# Fitting a nanobody to a DUF2191 domain-containing protein

How do you grip a helical surface on which greasy side chains sit right beside charged ones? Our target, a DUF2191 domain-containing protein, poses that problem: covering its nonpolar patches risks taking water from polar groups that then need new partners.

Here is the target: MKKREKINRITISIEESLLKDLLEITKQKKKSRAINIACREFVRIKQLNDLVRLKEKFLSGSFRGVKDD

And here is the starting nanobody: QVQLVESGGGLVQAGGSLRLSCAASGRLDSDYFMGWFRQAPGKEREFVAAITREIGFTYYADSVKGRFTISRDNAKNTVYLQMNSLKPEDTAVYYCAAQRIVKPGGRRIIDNDYWGQGTQVTVSS

Folding the sequences together gives this model.
């Protein structure tokens, strides 16, 4: 069973051409879905980047990087 | 419940190219990223490249940037590592991995790691 995230509803402004590209890239028809996917994936790759950089002490054969917020 | 199967390793001359594949069997949620690590003889395992599964954002280790390209085929649940301009120092066992980051109790941890068994890449001079 998937975890359900609470949805926060907000109003934003976004460049029209950027939104059009995002809908195409994400293959979504709904604007809110496309934006959510983009934000989620950006956050995940940045978190991975941080873990890899912080793992300089853990790159000695450990795959588990842990960092408290 | 998820198995990762690597293929495409082998022996190649310096300057040559290889393409690694990693197919995932079973269900892998879209919030996983997939990637590659490698371990050379006598060295510790190191990160190579990763890709996110919905948009395809990528991240590369500095040592391979510009020479290696990670890509994906979501229909086949497969990622690829195109390795060009290979050097003897690229010799290693290459491991496919699927990982995600969660925040239980405010800590960031990698959850439900999946790893392949590895494929040998040997680059002769």

Every structure and outcome here comes from computation, with nothing measured at the bench. Numbering runs sequentially along each chain, without an antibody scheme. Replacements are always in the binder, and each mutant is built on, and compared with, the best design so far, the incumbent.

## CDR2 and the helical face

Applied to the starting binder, p.Gly56Met/p.Tyr59Glu is predicted to be neutral for binding. The pose shifts, and Glu59 keeps tyrosine's contacts with target Ile45 and Asn49, hydrogen bond included, but loses Val52. Met56, like glycine, only grazes target Glu41. The binder's Ile101 gains target Leu48, which may compensate. The incumbent stays.

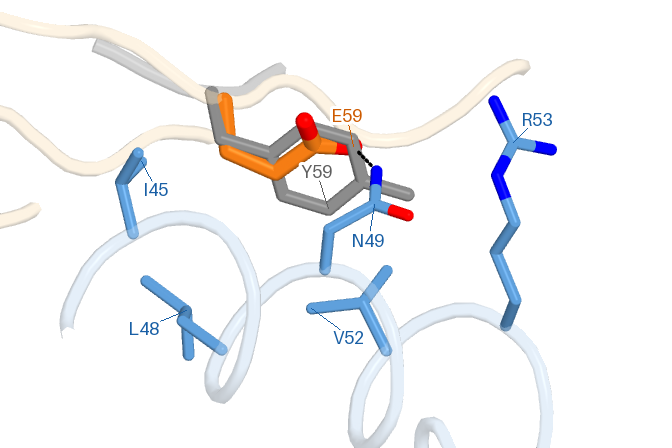
p.Tyr59Glu near target Ile45, Asn49 and Val52, with the old side chain gray, the new one orange and target residues blue. The close-ups each come from a single predicted structure, whose polar contacts are dashed; only those that persist from model to model count as bonds in the text.

Carrying p.Ile55Val, the binder is expected to bind worse than the incumbent. Ile55 lies against target Ile37, Ala38 and Glu41, and its backbone hydrogen-bonds to Glu41. The mutant cannot be placed reliably, so we can only suspect that the missing carbon matters.

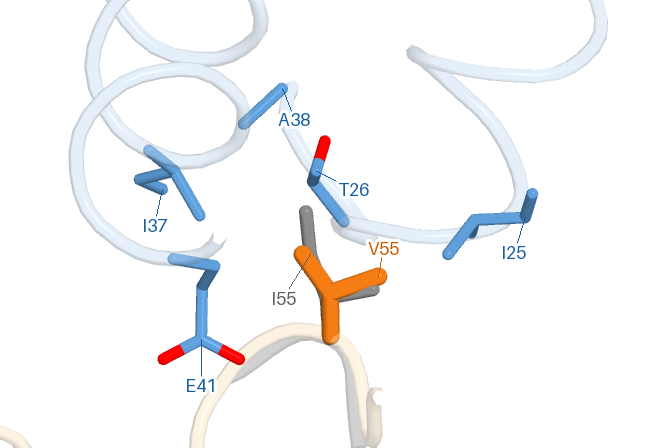
p.Ile55Val beside target Ile37, Ala38 and Glu41.

In the model, p.Glu54Ile/p.Thr58Ile makes the binder far more potent. Ile54 keeps the contacts with target Ile37 and Glu41, including the backbone hydrogen bond, and adds Thr26 as the pose shifts. Removing a negative charge beside Glu41 plausibly helps. Position 58 only brushes target Ile45 before and after, but we cannot separate the two replacements. This mutant becomes the incumbent.

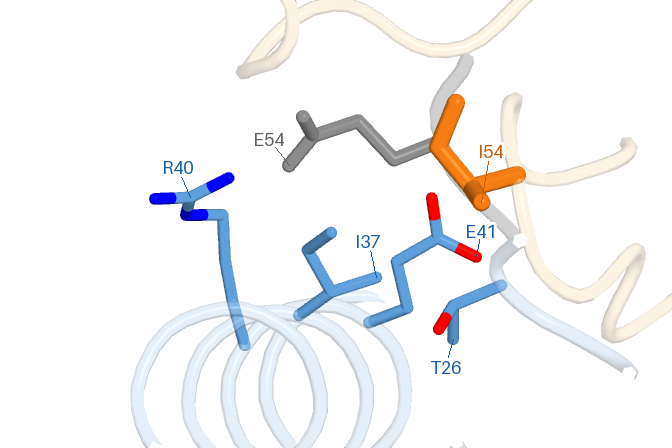
p.Glu54Ile with target Thr26, Ile37 and Glu41.

## CDR1 and CDR3

For p.Phe33Met, the predicted consequence for complex formation is a gain. Phenylalanine rests on target Leu48 alone, while methionine also reaches Arg44 and Ile45, perhaps because a flexible chain follows the helix better than a rigid ring. The pose adjusts, and the binder's Ile55 picks up target Thr26. We carry Met33 forward.

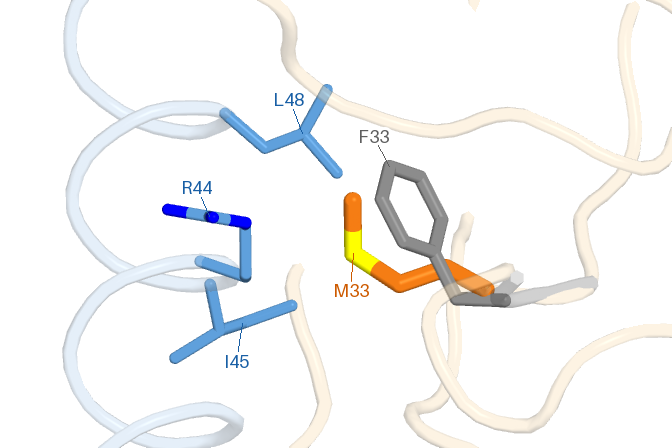
p.Phe33Met against target Arg44, Ile45 and Leu48.

In silico, p.Lys103Arg should lower affinity. Neither side chain holds a steady contact with the target, so the contacts leave this result unexplained. Lys103 stays.

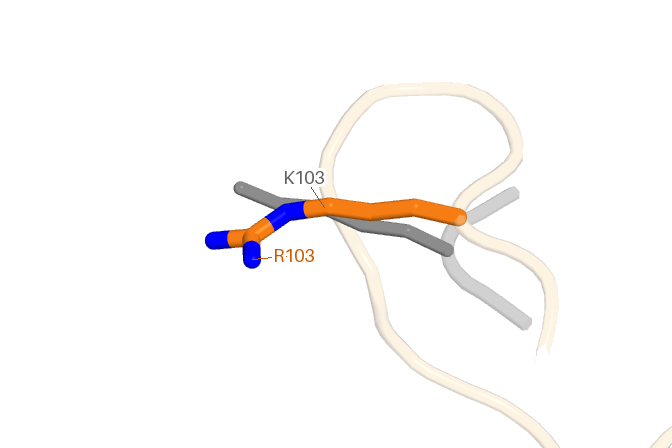
p.Lys103Arg, with no target residue close enough to draw.

Applied to the incumbent, p.Arg108Tyr/p.Asn112Ile is predicted to benefit binding. Tyr108 leans on target Gln47 as arginine does, and position 112 makes no lasting contact either way. The binder even loses its Ser30 hydrogen bond to target Arg40 and its Tyr59 contact with Leu48. The contacts offer no clear reason for the gain, but this is our new incumbent.

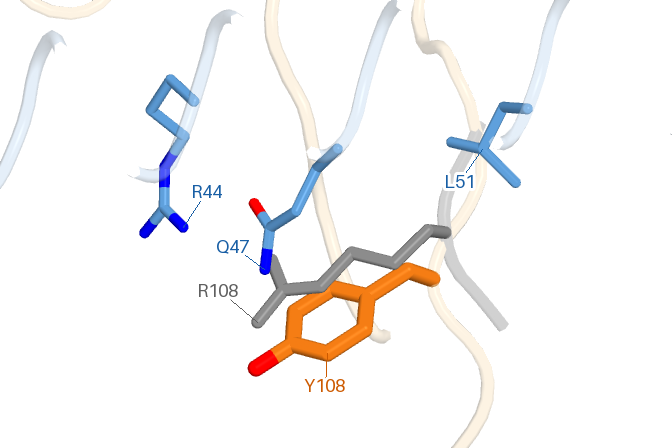
p.Arg108Tyr near target Arg44, Gln47 and Leu51.

## The loops along the central helix

Carrying p.Gly56Asp/p.Ile110Leu, the binder is expected to bind far worse. In the incumbent, Gly56 skims target Glu41 and Ile110 sits on Leu48 and Leu51. No dependable complex emerges for the mutant. Aspartate might repel Glu41, or leucine's different branching might spoil the fit.

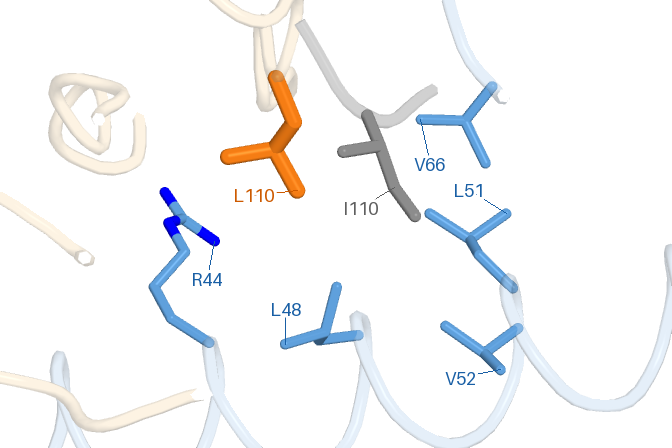
p.Ile110Leu, laid onto the earlier pose, near target Leu48, Leu51 and Val52.

Modelling suggests that p.Ile54Arg/p.Tyr59His renders the binder far less potent, and its position on the target becomes uncertain. Arginine puts a long, charged chain where Ile54 meets target Thr26 and Ile37. Histidine shortens the residue that spans target Ile45, Asn49 and Val52. Either could be responsible.

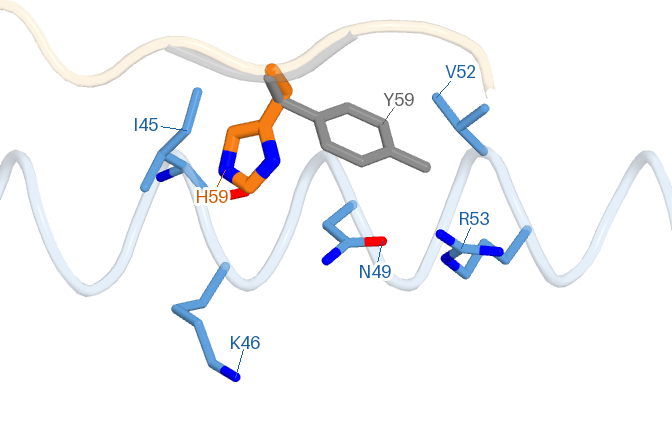
p.Tyr59His, laid onto the earlier pose, near target Ile45, Asn49 and Val52.

With p.Ser30Ala/p.Ile112Thr, the computed consequence is a large loss, with no trustworthy placement. The incumbent's Ser30 hardly reaches target Arg40, and Ile112 has no steady partner, so direct contacts do not account for it.

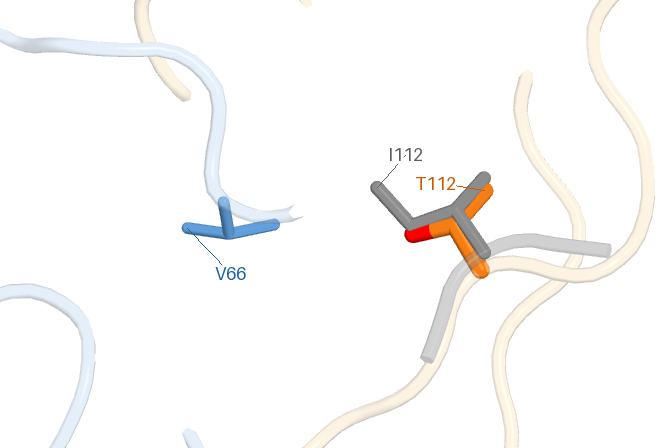
p.Ile112Thr, laid onto the earlier pose, near target Val66.

In silico, p.Ile55Val, now on the current incumbent, should lower affinity sharply. This time we have a complex to inspect, in a shifted pose. Valine keeps target Ala38 and the backbone hydrogen bond to Glu41, and settles against Glu41, but loses Thr26 and Ile37. Isoleucine's extra carbon apparently supplies the reach this patch needs.

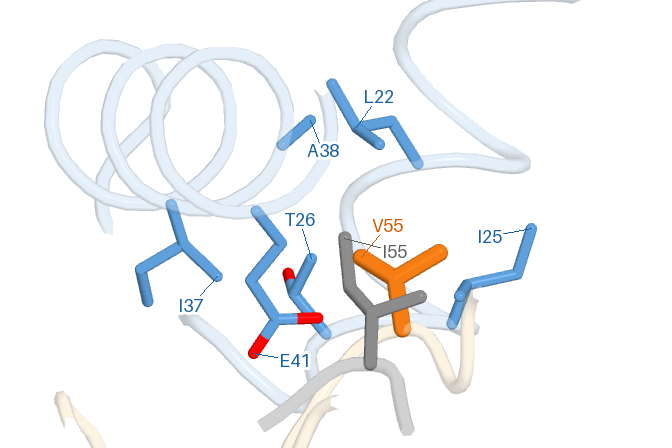
p.Ile55Val among target Thr26, Ile37, Ala38 and Glu41.

Applied to this binder, p.Arg53Lys/p.Ile54Leu is predicted to be highly detrimental. Lys53 lacks the backbone hydrogen bond that the binder's Arg53 makes to target Glu41. Leu54 retains its own, and still meets target Ile37, but no longer nestles against Thr26 or Glu41. Preserving charge and hydrophobicity seems insufficient when shapes change.

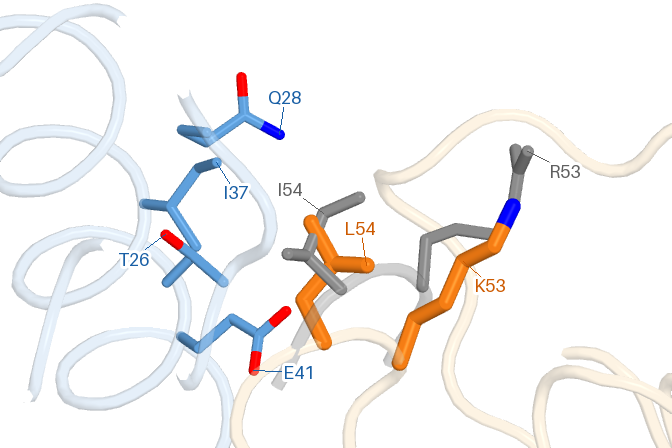
p.Arg53Lys/p.Ile54Leu near target Thr26, Ile37 and Glu41.

Carrying p.Ile112Pro, the binder is expected to bind far worse. Neither residue steadily engages the target, yet the binder's Met33 loses target Arg44 and Ile45, and its Ile101 loses Gln47. New contacts, including binder Tyr108 with target Leu48 and Leu51, do not make up the difference. Proline restricts the backbone and may reshape CDR3.

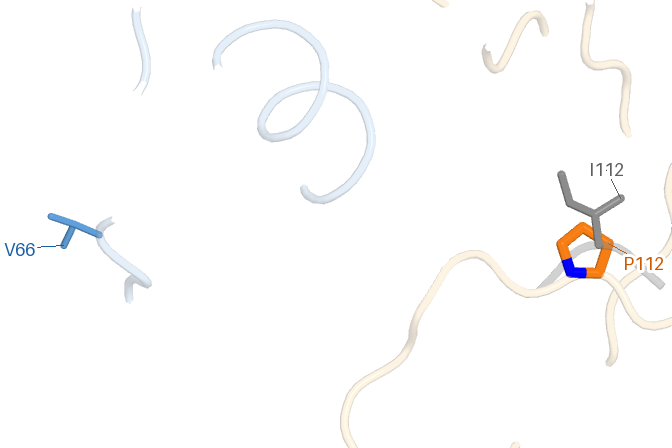
p.Ile112Pro near target Val66.

## CDR2 and its neighbours around target Glu41 and Ile45

By prediction, p.Phe57Asn/p.Ile110Leu leaves the binder far less potent, without a credible docked arrangement. Small, polar asparagine seems a poor substitute for a ring covering target Glu41, Phe42 and Ile45. But Leu110 may also disturb the contact with target Leu48 and Leu51, and we never see it alone.

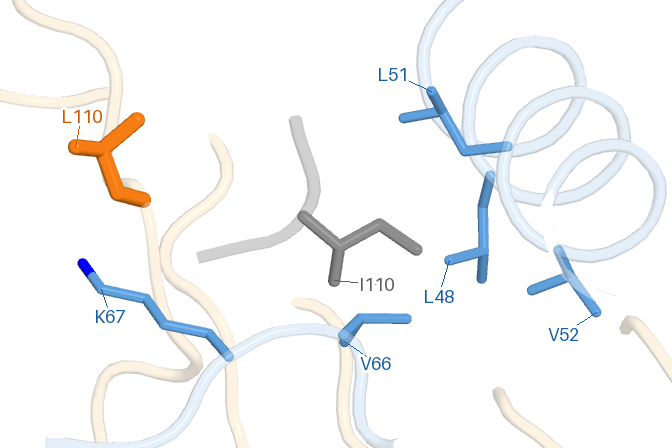
p.Ile110Leu, laid onto the earlier pose, with target Leu48, Leu51 and Val52.

For p.Arg53Thr, the modelled consequence is a large loss. As with lysine, the backbone hydrogen bond to target Glu41 disappears. The pose moves, and the binder's Met33 and Thr52 both lose target Ile45. Although the bond belongs to the backbone, arginine's side chain may hold the loop in position to make it.

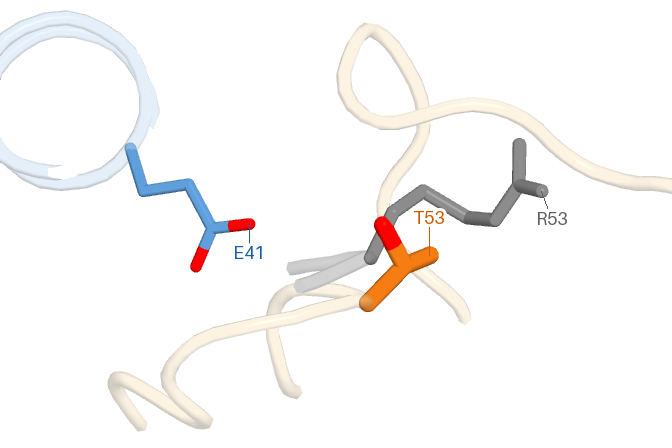
p.Arg53Thr beside target Glu41.

In silico, p.Ala50Gly/p.Phe57Ile should lower affinity greatly. Ile57 keeps target Glu41 and Ile45 but misses Phe42, while Gly50 gives up alanine's light touch on Ile45 and Leu48. Both remove nonpolar bulk, which probably loosens the fit despite new contacts elsewhere in the shifted pose.

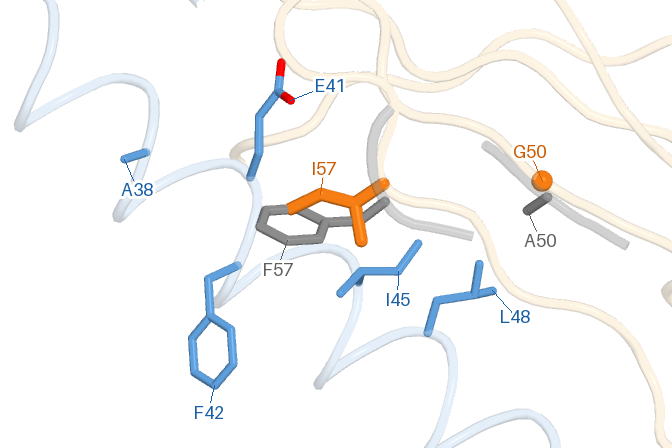
p.Ala50Gly/p.Phe57Ile near target Glu41, Phe42, Ile45 and Leu48.

Applied to the incumbent, p.Ser30Arg/p.Ile55Tyr is predicted to harm binding severely, and no convincing complex forms in the model. Tyrosine may be too large for isoleucine's place against target Thr26, Ile37 and Ala38. Arginine at 30 could also repel nearby target Arg40.

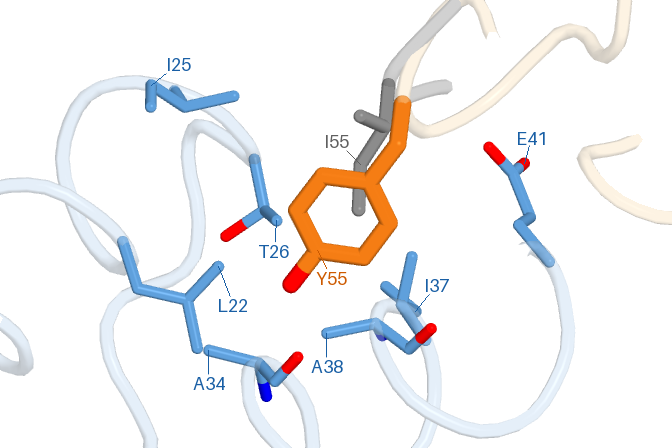
p.Ile55Tyr, laid onto the earlier pose, among target Thr26, Ile37 and Ala38.

Carrying p.Met33Glu/p.Asp111Gln, the binder is expected to bind far worse. Glu33 abandons target Ile45 and Leu48 and only grazes Arg44, forming no salt bridge. Position 111 goes from no steady contact to brushing target Leu59 as the pose shifts. A charge on methionine's nonpolar seat is the likelier culprit, though it is not isolated.

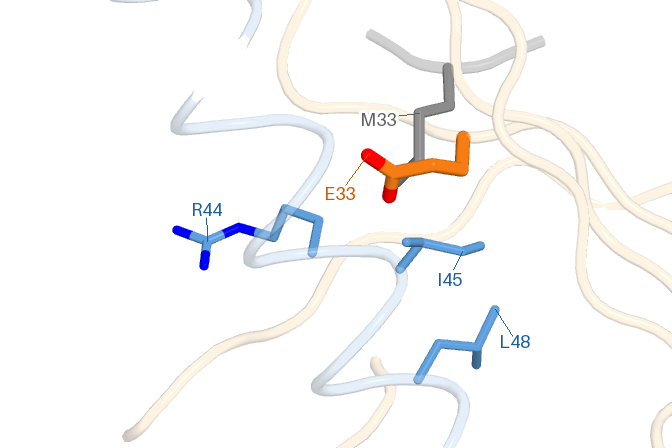
p.Met33Glu near target Arg44, Ile45 and Leu48.

## The whole interface

Our best design carries p.Phe33Met/p.Glu54Ile/p.Thr58Ile/p.Arg108Tyr/p.Asn112Ile. It is predicted to bind far better than the starting nanobody, with moderate confidence in the modelled interface.

Its sequence is: QVQLVESGGGLVQAGGSLRLSCAASGRLDSDYMMGWFRQAPGKEREFVAAITRIIGFIYYADSVKGRFTISRDNAKNTVYLQMNSLKPEDTAVYYCAAQRIVKPGGRYIIDIDYWGQGTQVTVSS

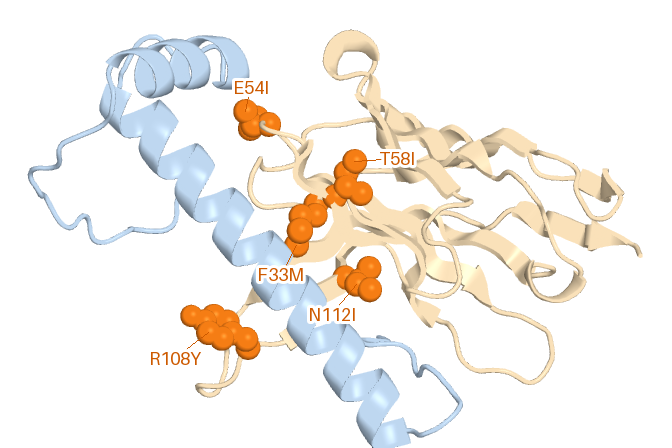
The final complex, with the target pale blue, the binder pale orange and side chains that differ from the start as orange spheres.

So what does this target want? The predictions favor a CDR2 that surrounds target Glu41 with hydrogen bonds, from binder Thr52 and the backbone of residues 53 to 55, with arginine kept at 53. Beside it, they favor isoleucine at binder positions 54 and 55 for the target's Thr26 and Ile37 patch, and an aromatic ring at 57 against target Phe42.

Along the helix, they favor flexible, nonpolar Met33 over target Ile45 and Leu48, with binder Ile101 and Ile110 covering Leu48 and Leu51. Binder Tyr59 hydrogen-bonds to target Asn49, although glutamate can do so too. At the edges, binder Asp31 and Asp62 form salt bridges with target Arg40 and Arg53, neither tested by replacement. Binder Ile58, Tyr108 and Ile112 each arrive in a pair, so their individual worth is unknown.

The predictions argue against shortening Ile55, against proline at 112 and, less directly, against charge or lost bulk at the nonpolar contacts. They also counsel care with conservative swaps and with CDR3 residues that seem to touch nothing, since both can cost predicted affinity.